# An antibody Fv against molybdopterin synthase

The binder covered a largely helical surface of the molybdopterin synthase catalytic subunit from Desulfovibrionaceae. One helix, rich in charged and polar side chains, ran through the site, bordered by a strand, loops and part of a second helix. All structures and outcomes described here were computed, and none was tested experimentally.

Target sequence: MDISKTIAELKTLPGFLEKVGMVLVHNGVARATSRKGAPVATLEVKVDQDMVEKFRQEGEAMPGMFRVLVEARAGTFAPGDDLLFIVAAGDIREHVLASLTHTLTRIKAEAITKTEIAP

Starting Fv: VH: EVQLVQSGAEVKKPGESLKISCKGSGYDFAKFWIGWVRQMPGKGLEWMGIILAEGNIIRYSPSFQGQVTISADKSITTAYLQWSSLKASDTAMYYCAREFKRSSTTLEYWGQGTLVTVSS VL: DIVMTQTPLSSPVTLGQPASISCRSSQSLLNRNGNNYLSWLQQRPGQPPRLLIYKASNRASGVPDRFSGSGAGTDFTLKISRVEAEDVGVYYCMQGIHLPLTFGGGTKVEIK

The two are predicted to dock like this:
């Protein structure tokens, strides 16, 4: 996902100027270390795209939201590769933060499976 | 087996209140969106709104915002559609529908419908 | 709101002949995951709607293979390869990518 282009496209949508006061972006990136500090050479990611879409629409349905866009990538990744993009556009900070948190949490808990592979 | 069973037909007068129900069974009720759809006599389908009982997330169609109340009681796995003051123009068939697991907006499971007649 | 325009309004067909119903949306129904969130519903006389097709081209469980969906973006088609008596009813397209959910106006299929 090209984040700057995506935000520019959102600004062209009918209703954006009236309804959007904040755009918040999550850019999930593969780390060279696990949560416990062990080295990671490769990350294998499986994605349930139907569950991702379900959670995107849940986030978009929350109060004050205009659009929630998600790109969740499946495959084999190296450290530094982008894994997950969420672009949340809504009226005020409180609503947008709540929507991004909900969407991200549900996707990571229920739609994505990661396997870290050591060197 | 997923089932949606709606409350029975209603005959009402203008100005009266009404609450109709949609009981879901055979699935984890709170985890799935339930939508309400109106069909006026001889007309097409109109989406009224949806609810996700988990988190009490409700979204109305702009045409129905302020006209009806959508709610749910997850302890008895039931969604509701409610009017505070019925109008003759509310005469219609009302359906509830549940999303399909693979797509949150694909209405796969439909209730049998509740016919509401409002006349003087 | 995404406007759904359905044609024709009425499709009288000879038994055993094909039928084709068109649906156009005012905005793209293509999601970034590559799926088109367009559904087709069938409503037989006196019955609730029934899901026929989801994600533009996937048949729902129990739907005969004479029903097929195609299209992408803003233009979609439902085809019935050989119309049977039980196919009489009204067919609706529905977009499911953005709220509010919106339906086409319906196409009445009947035997002439």
């Amino acid at each position: 996902m090209d984040i700057s282009k995506t935000i520019a496209e959102l600004k062209t949508l009918p209703g954006f100027l009236e309804k959007v006061g904040m755009v918040l972006v999550h850019n999930g990136v593969a780390r060279a270390t696990s949560r416990k500090g062990a080295p990671v050479a490769t990350l294998e990611v499986k994605v349930d795209q139907d569950m991702v879409e379900k959670f995107r629409q849940e986030g978009e349905a929350m109060p004050g939201m205009f659009r929630v866009l998600v790109e969740a990538r499946a495959g084999t990744f190296a450290p530094g590769d982008d894994l997950l993009f969420i672009v949340a556009a809504g009226d005020i900070r409180e609503h947008v933060l709540a929507s991004l948190t909900h969407t991200l949490t549900r996707i990571k808990a229920e739609a994505i499976t990661k396997t870290e592979i050591a060197p | 087996e997923v089932q949606l069973v709606q409350s029975g037909a209603e005959v009402k007068k203008p100005g009266e209140s009404l609450k109709i129900s949609c009981k879901g069974s055979g699935y984890d009720f709170a985890k799935f969106w339930i939508g309400w759809v109106r069909q006026m006599p001889g007309k097409g389908l109109e989406w009224m709104g949806i609810i996700l009982a988990e988190g009490n997330i409700i979204r109305y169609s702009p045409s129905f915002q302020g006209q009806v109340t959508i709610s749910a009681d997850k302890s008895i796995t039931t969604a509701y559609l409610q009017w505070s003051s019925l109008k003759a123009s509310d005469t219609a068939m009302y359906y509830c529908a549940r999303e399909f697991k693979r797509s949150s907006t694909t209405l796969e499971y439909w209730g049998q419908g509740t016919l509401v007649t409002v006349s003087s | 709101d995404i406007v759904m325009t359905q044609t024709p309004l009425s499709s009288p067909v000879t038994l055993g002949q094909p039928a084709s119903i068109s649906c156009r949306s005012s905005q793209s129904l293509l999601n970034r995951n590559g799926n088109n969130y367009l559904s087709w519903l069938q409503q037989r006389p006196g019955q609730p709607p029934r899901l026929l097709i989801y994600k533009a081209s996937n048949r729902a469980s129990g739907v005969p293979d004479r029903f097929s969906g195609s299209g992408a973006g803003t233009d979609f088609t439902l085809k019935i390869s050989r119309v049977e008596a039980e196919d009489v009813g009204v067919y609706y397209c529905m977009q499911g990518i953005h709220l509010p959910l919106t339906f086409g106006g319906g196409t009445k299929v009947e035997i002439k």

HC and LC mark the binder's heavy and light chains, and residues without a chain label belong to the target. Numbering is sequential along each chain and follows no antibody scheme. Each variant was built on and compared with the baseline, the best design up to that point.

## Heavy-chain contacts along the helix

The first variant combined HC I57L, HC S104N and HC T105S. HC I57, in CDR-H2, had rested against A61 and M62. In CDR-H3, HC S104 had touched K54 and hydrogen-bonded to Q57, which HC T105 also contacted. The result was a large predicted loss. No reliable pose emerged, so the damage could not be traced to any one of these seemingly mild replacements.

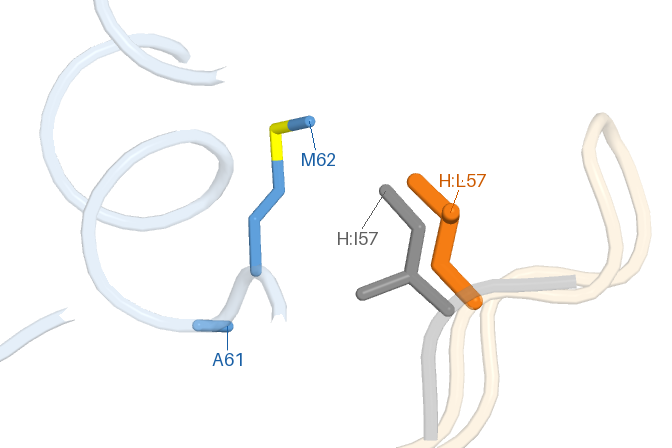
HC I57L overlaid on the baseline pose, with the old side chain gray, the new one orange, and target residues A61 and M62 blue. Each close-up shows one of several predicted models, with close polar atoms joined by dashes; some don't hold up in repeat predictions, and the text doesn't count them.

HC E99Y exchanged the CDR-H3 glutamate that formed a salt bridge with K54 for tyrosine. It brought a large predicted loss, and the Fv could not be placed with confidence. A bulky, neutral ring was probably a poor substitute for a carboxylate beside the lysine.

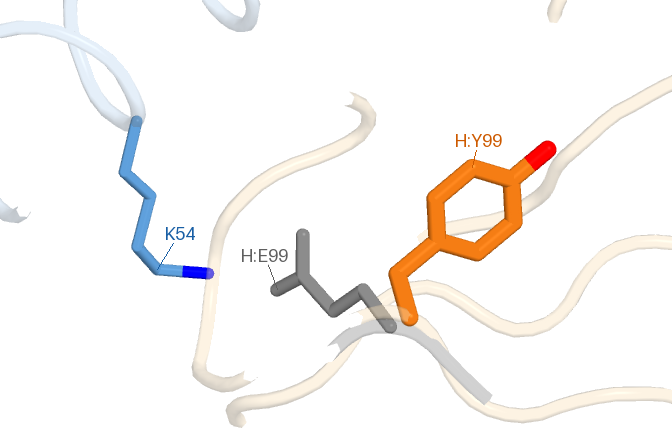
HC E99Y near target K54, overlaid on the baseline pose.

## CDR-L1 at the start of the helix

LC N31R put arginine in place of an asparagine hydrogen-bonded to E53. A predicted loss followed, with the pose left uncertain. Although arginine can pair with glutamate, it may have been too long for a space that suited a short amide.

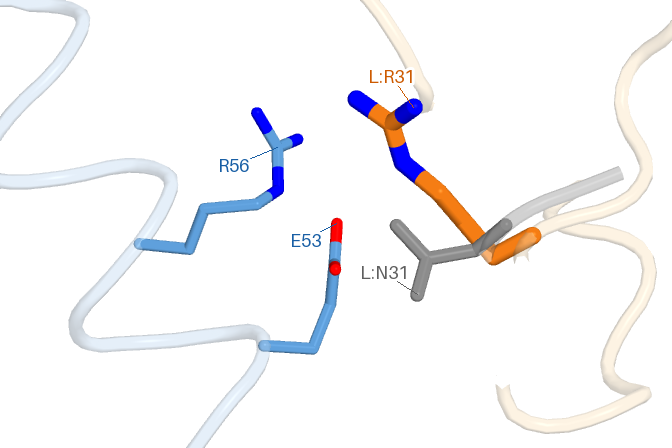
LC N31R with target E53 and R56.

Nearby, LC N33F replaced an asparagine that lay against Q49. The predicted loss was large. No new contacts could be assigned reliably, but the phenyl ring may have been hard to accommodate at this polar spot.

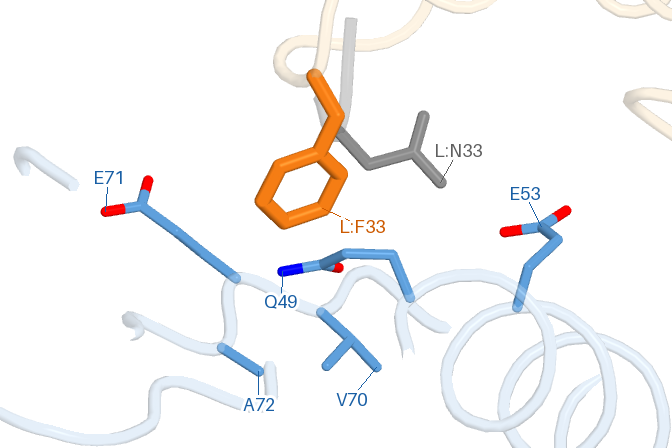
LC N33F overlaid on the baseline pose, near target Q49, E53, V70 and E71.

## The loops around the helix

HC R102S, HC S104K and LC L99N were made together. HC R102 had contacted D50, HC S104 had met K54 and Q57, and LC L99 in CDR-L3 had leaned on A61. This variant registered a predicted loss and lacked a dependable pose. A new lysine near K54 or reduced nonpolar contact with A61 could have contributed, though neither was tested alone.

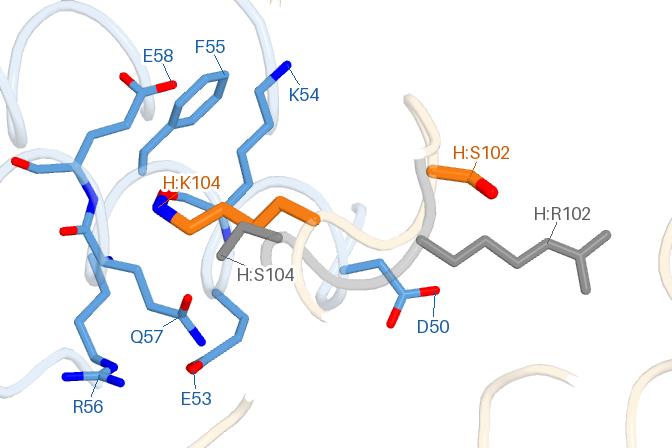
HC S104K and HC R102S beside the target helix, including D50, K54 and Q57.

HC F32Y added a hydroxyl to a CDR-H1 ring that only grazed K54. The prediction was essentially unchanged, and the baseline kept phenylalanine. The tyrosine made no persistent target contact, which probably explained why the hydroxyl mattered so little.

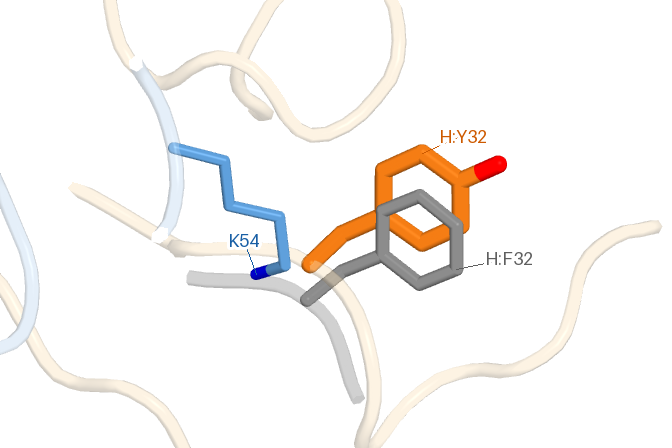
HC F32Y with target K54.

## Light-chain contacts across the helix and strand

Another variant joined LC N33R, LC I97Q and LC H98D. Beforehand, LC N33 touched Q49, LC I97 made a backbone hydrogen bond with R56, and LC H98 hydrogen-bonded to E60 while lying against R67. Together the replacements produced a large predicted loss, with no trustworthy pose. Repulsion between the new aspartate and E60 was one possible cause among several.

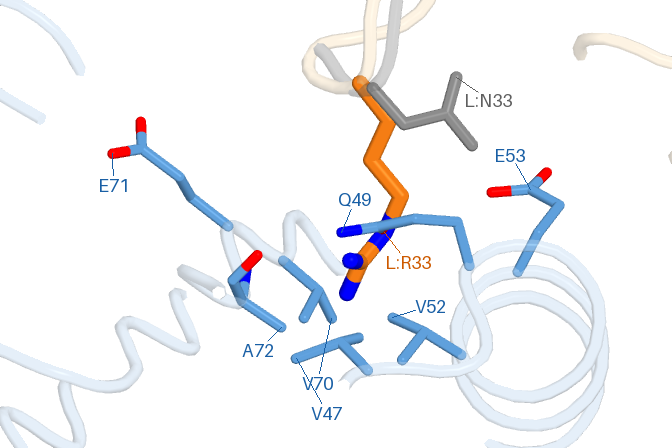
LC N33R overlaid on the baseline pose, near target Q49, V52, E53 and V70.

LC R32L replaced a CDR-L1 arginine that rested on M1. It gave a predicted gain and entered the baseline. The leucine settled against V70, suggesting that this patch of strand suited a nonpolar side chain better than a charged one.

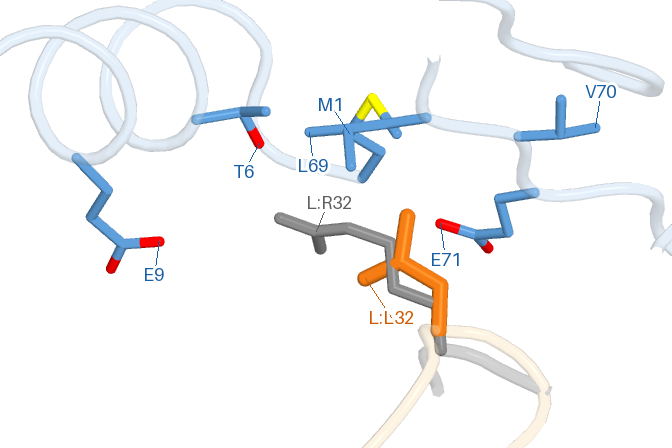
LC R32L with target M1, L69, V70 and E71.

In CDR-L3, LC L99F enlarged the leucine that contacted A61. A large predicted gain resulted, and this replacement was also carried forward. The phenylalanine lay across Q57, E60 and A61 and made a backbone hydrogen bond with E60. Elsewhere, HC I57 gained contact with E58, and HC R59 hydrogen-bonded to the backbone of M65. The broad ring probably covered this turn of helix more fully and helped seat both chains.

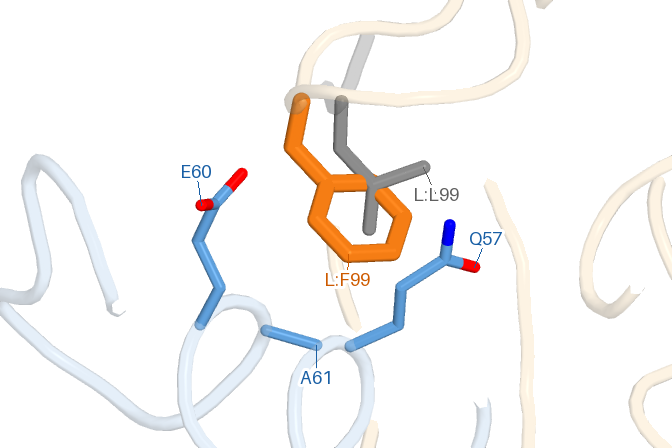
LC L99F with target Q57, E60 and A61.

## The middle of the helix and its flanks

HC W33F, HC T105G and LC L32M came as a set. In the baseline, HC W33 of CDR-H1 covered E58 and A61, HC T105 touched and hydrogen-bonded to Q57, and LC L32 by then reached both V70 and E71. The combination yielded a predicted gain and became the baseline.

HC F33 kept the tryptophan's partners, while LC M32 spanned M1, V70 and E71. HC G105 and HC S104 each made a backbone hydrogen bond with Q57, and HC S104 added contact with E53, although HC I57 lost E58. Glycine may have let CDR-H3 approach more closely, but no replacement could be credited individually.

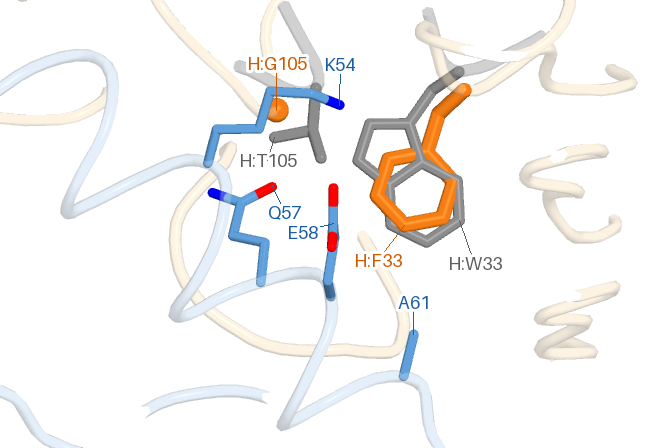
HC W33F and HC T105G with target K54, Q57, E58 and A61.

LC K55V substituted valine for the CDR-L2 lysine that formed a salt bridge with D50. The outcome was a predicted loss, so lysine stayed. Valine found no lasting partner, HC S104 lost contact with K54, and LC M32 parted from V70. The charge pair had probably helped position the Fv beyond its immediate surroundings.

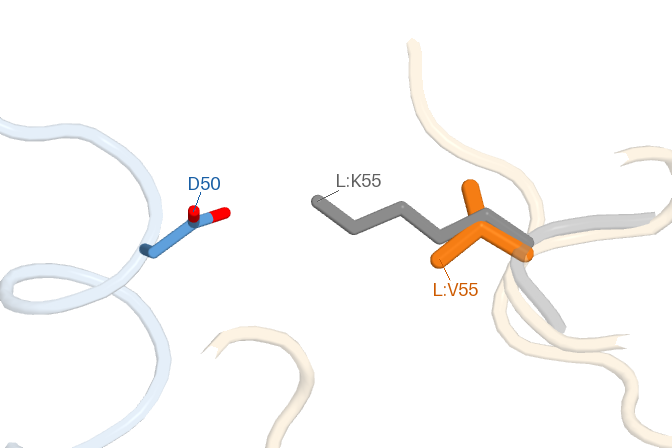
LC K55V with target D50.

HC G105L added a side chain where glycine had made a backbone hydrogen bond with Q57. This led to a predicted loss and was not kept. Leucine did touch Q57, but the backbone bonds from HC positions 104 and 105 disappeared, as did the contact between LC M32 and V70. Its bulk seemed to hold the loop away from the glutamine.

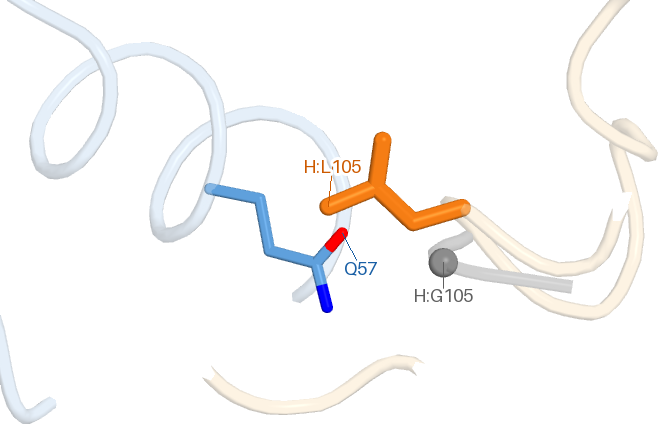
HC G105L with target Q57.

HC F33R, LC M32S and LC H98E altered three loops at once. HC F33 had covered E58 and A61, LC M32 had spanned M1, V70 and E71, and LC H98 had contacted E60 and R67, hydrogen-bonding to the former. The variant showed a large predicted loss, and its pose was unresolved. Weaker nonpolar packing and a new negative charge beside E60 were both plausible causes.

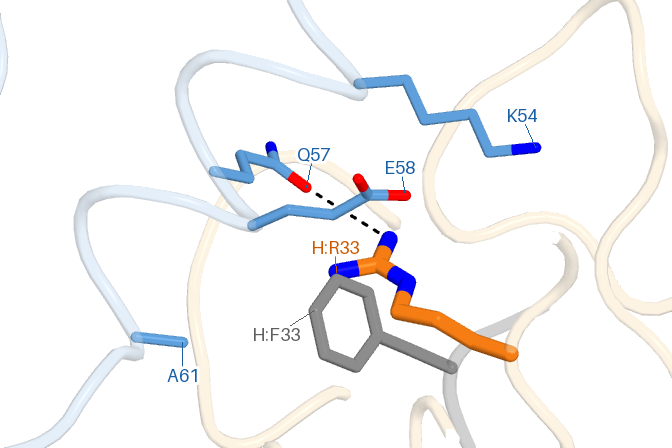
HC F33R with target K54, Q57, E58 and A61.

HC F32R was combined with HC I57M and LC G96L. HC F32 had only brushed K54, HC I57 had sat against A61 and M62, and LC G96 had made a backbone hydrogen bond with Q57. With a large predicted loss, the variant left the baseline in place.

HC R32 brought positive charge close to K54, HC M57 retained only M62, and LC L96 scarcely reached Q57. LC N33 also lost Q49, and LC F99 lost Q57. Charge repulsion and crowding near Q57 may both have played a part, but their effects could not be separated.

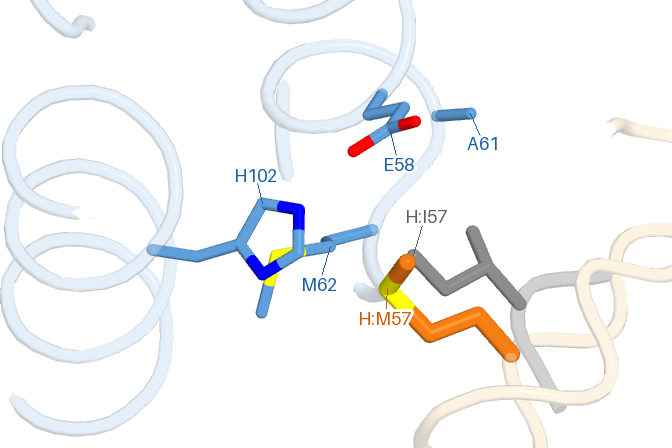
HC I57M with target E58, A61, M62 and H102.

## The interface as a whole

The best design carried HC W33F, HC T105G, LC R32M (by way of leucine) and LC L99F. It represented a large predicted gain over the start, and its interface was modelled with confidence.

Final Fv: VH: EVQLVQSGAEVKKPGESLKISCKGSGYDFAKFFIGWVRQMPGKGLEWMGIILAEGNIIRYSPSFQGQVTISADKSITTAYLQWSSLKASDTAMYYCAREFKRSSGTLEYWGQGTLVTVSS VL: DIVMTQTPLSSPVTLGQPASISCRSSQSLLNMNGNNYLSWLQQRPGQPPRLLIYKASNRASGVPDRFSGSGAGTDFTLKISRVEAEDVGVYYCMQGIHFPLTFGGGTKVEIK

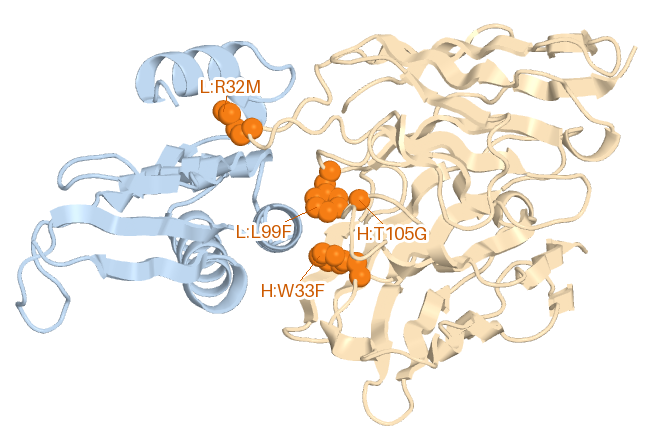
The final complex, with the target pale blue, the binder pale orange, and side chains that differ from the start as orange spheres.

The predictions favored nonpolar cover around A61, most clearly phenylalanine at LC 99, alongside an aromatic ring at HC 33 and isoleucine at HC 57. Near V70, they favored leucine or methionine at LC 32. Charged target residues were best met by complementary partners: HC E99 for K54, LC K55 for D50, and the short amide of LC N31 for E53.

Around Q57, the favored design used small residues and backbone hydrogen bonds at HC 104, HC 105 and LC 96, although only HC 105 was varied alone. The predictions argued against bulky side chains at HC 105, LC 31 and LC 33, and against removing the salt bridge to either K54 or D50. Less certainly, because the evidence came from combined replacements, they also disfavored adding like charges beside K54 or E60.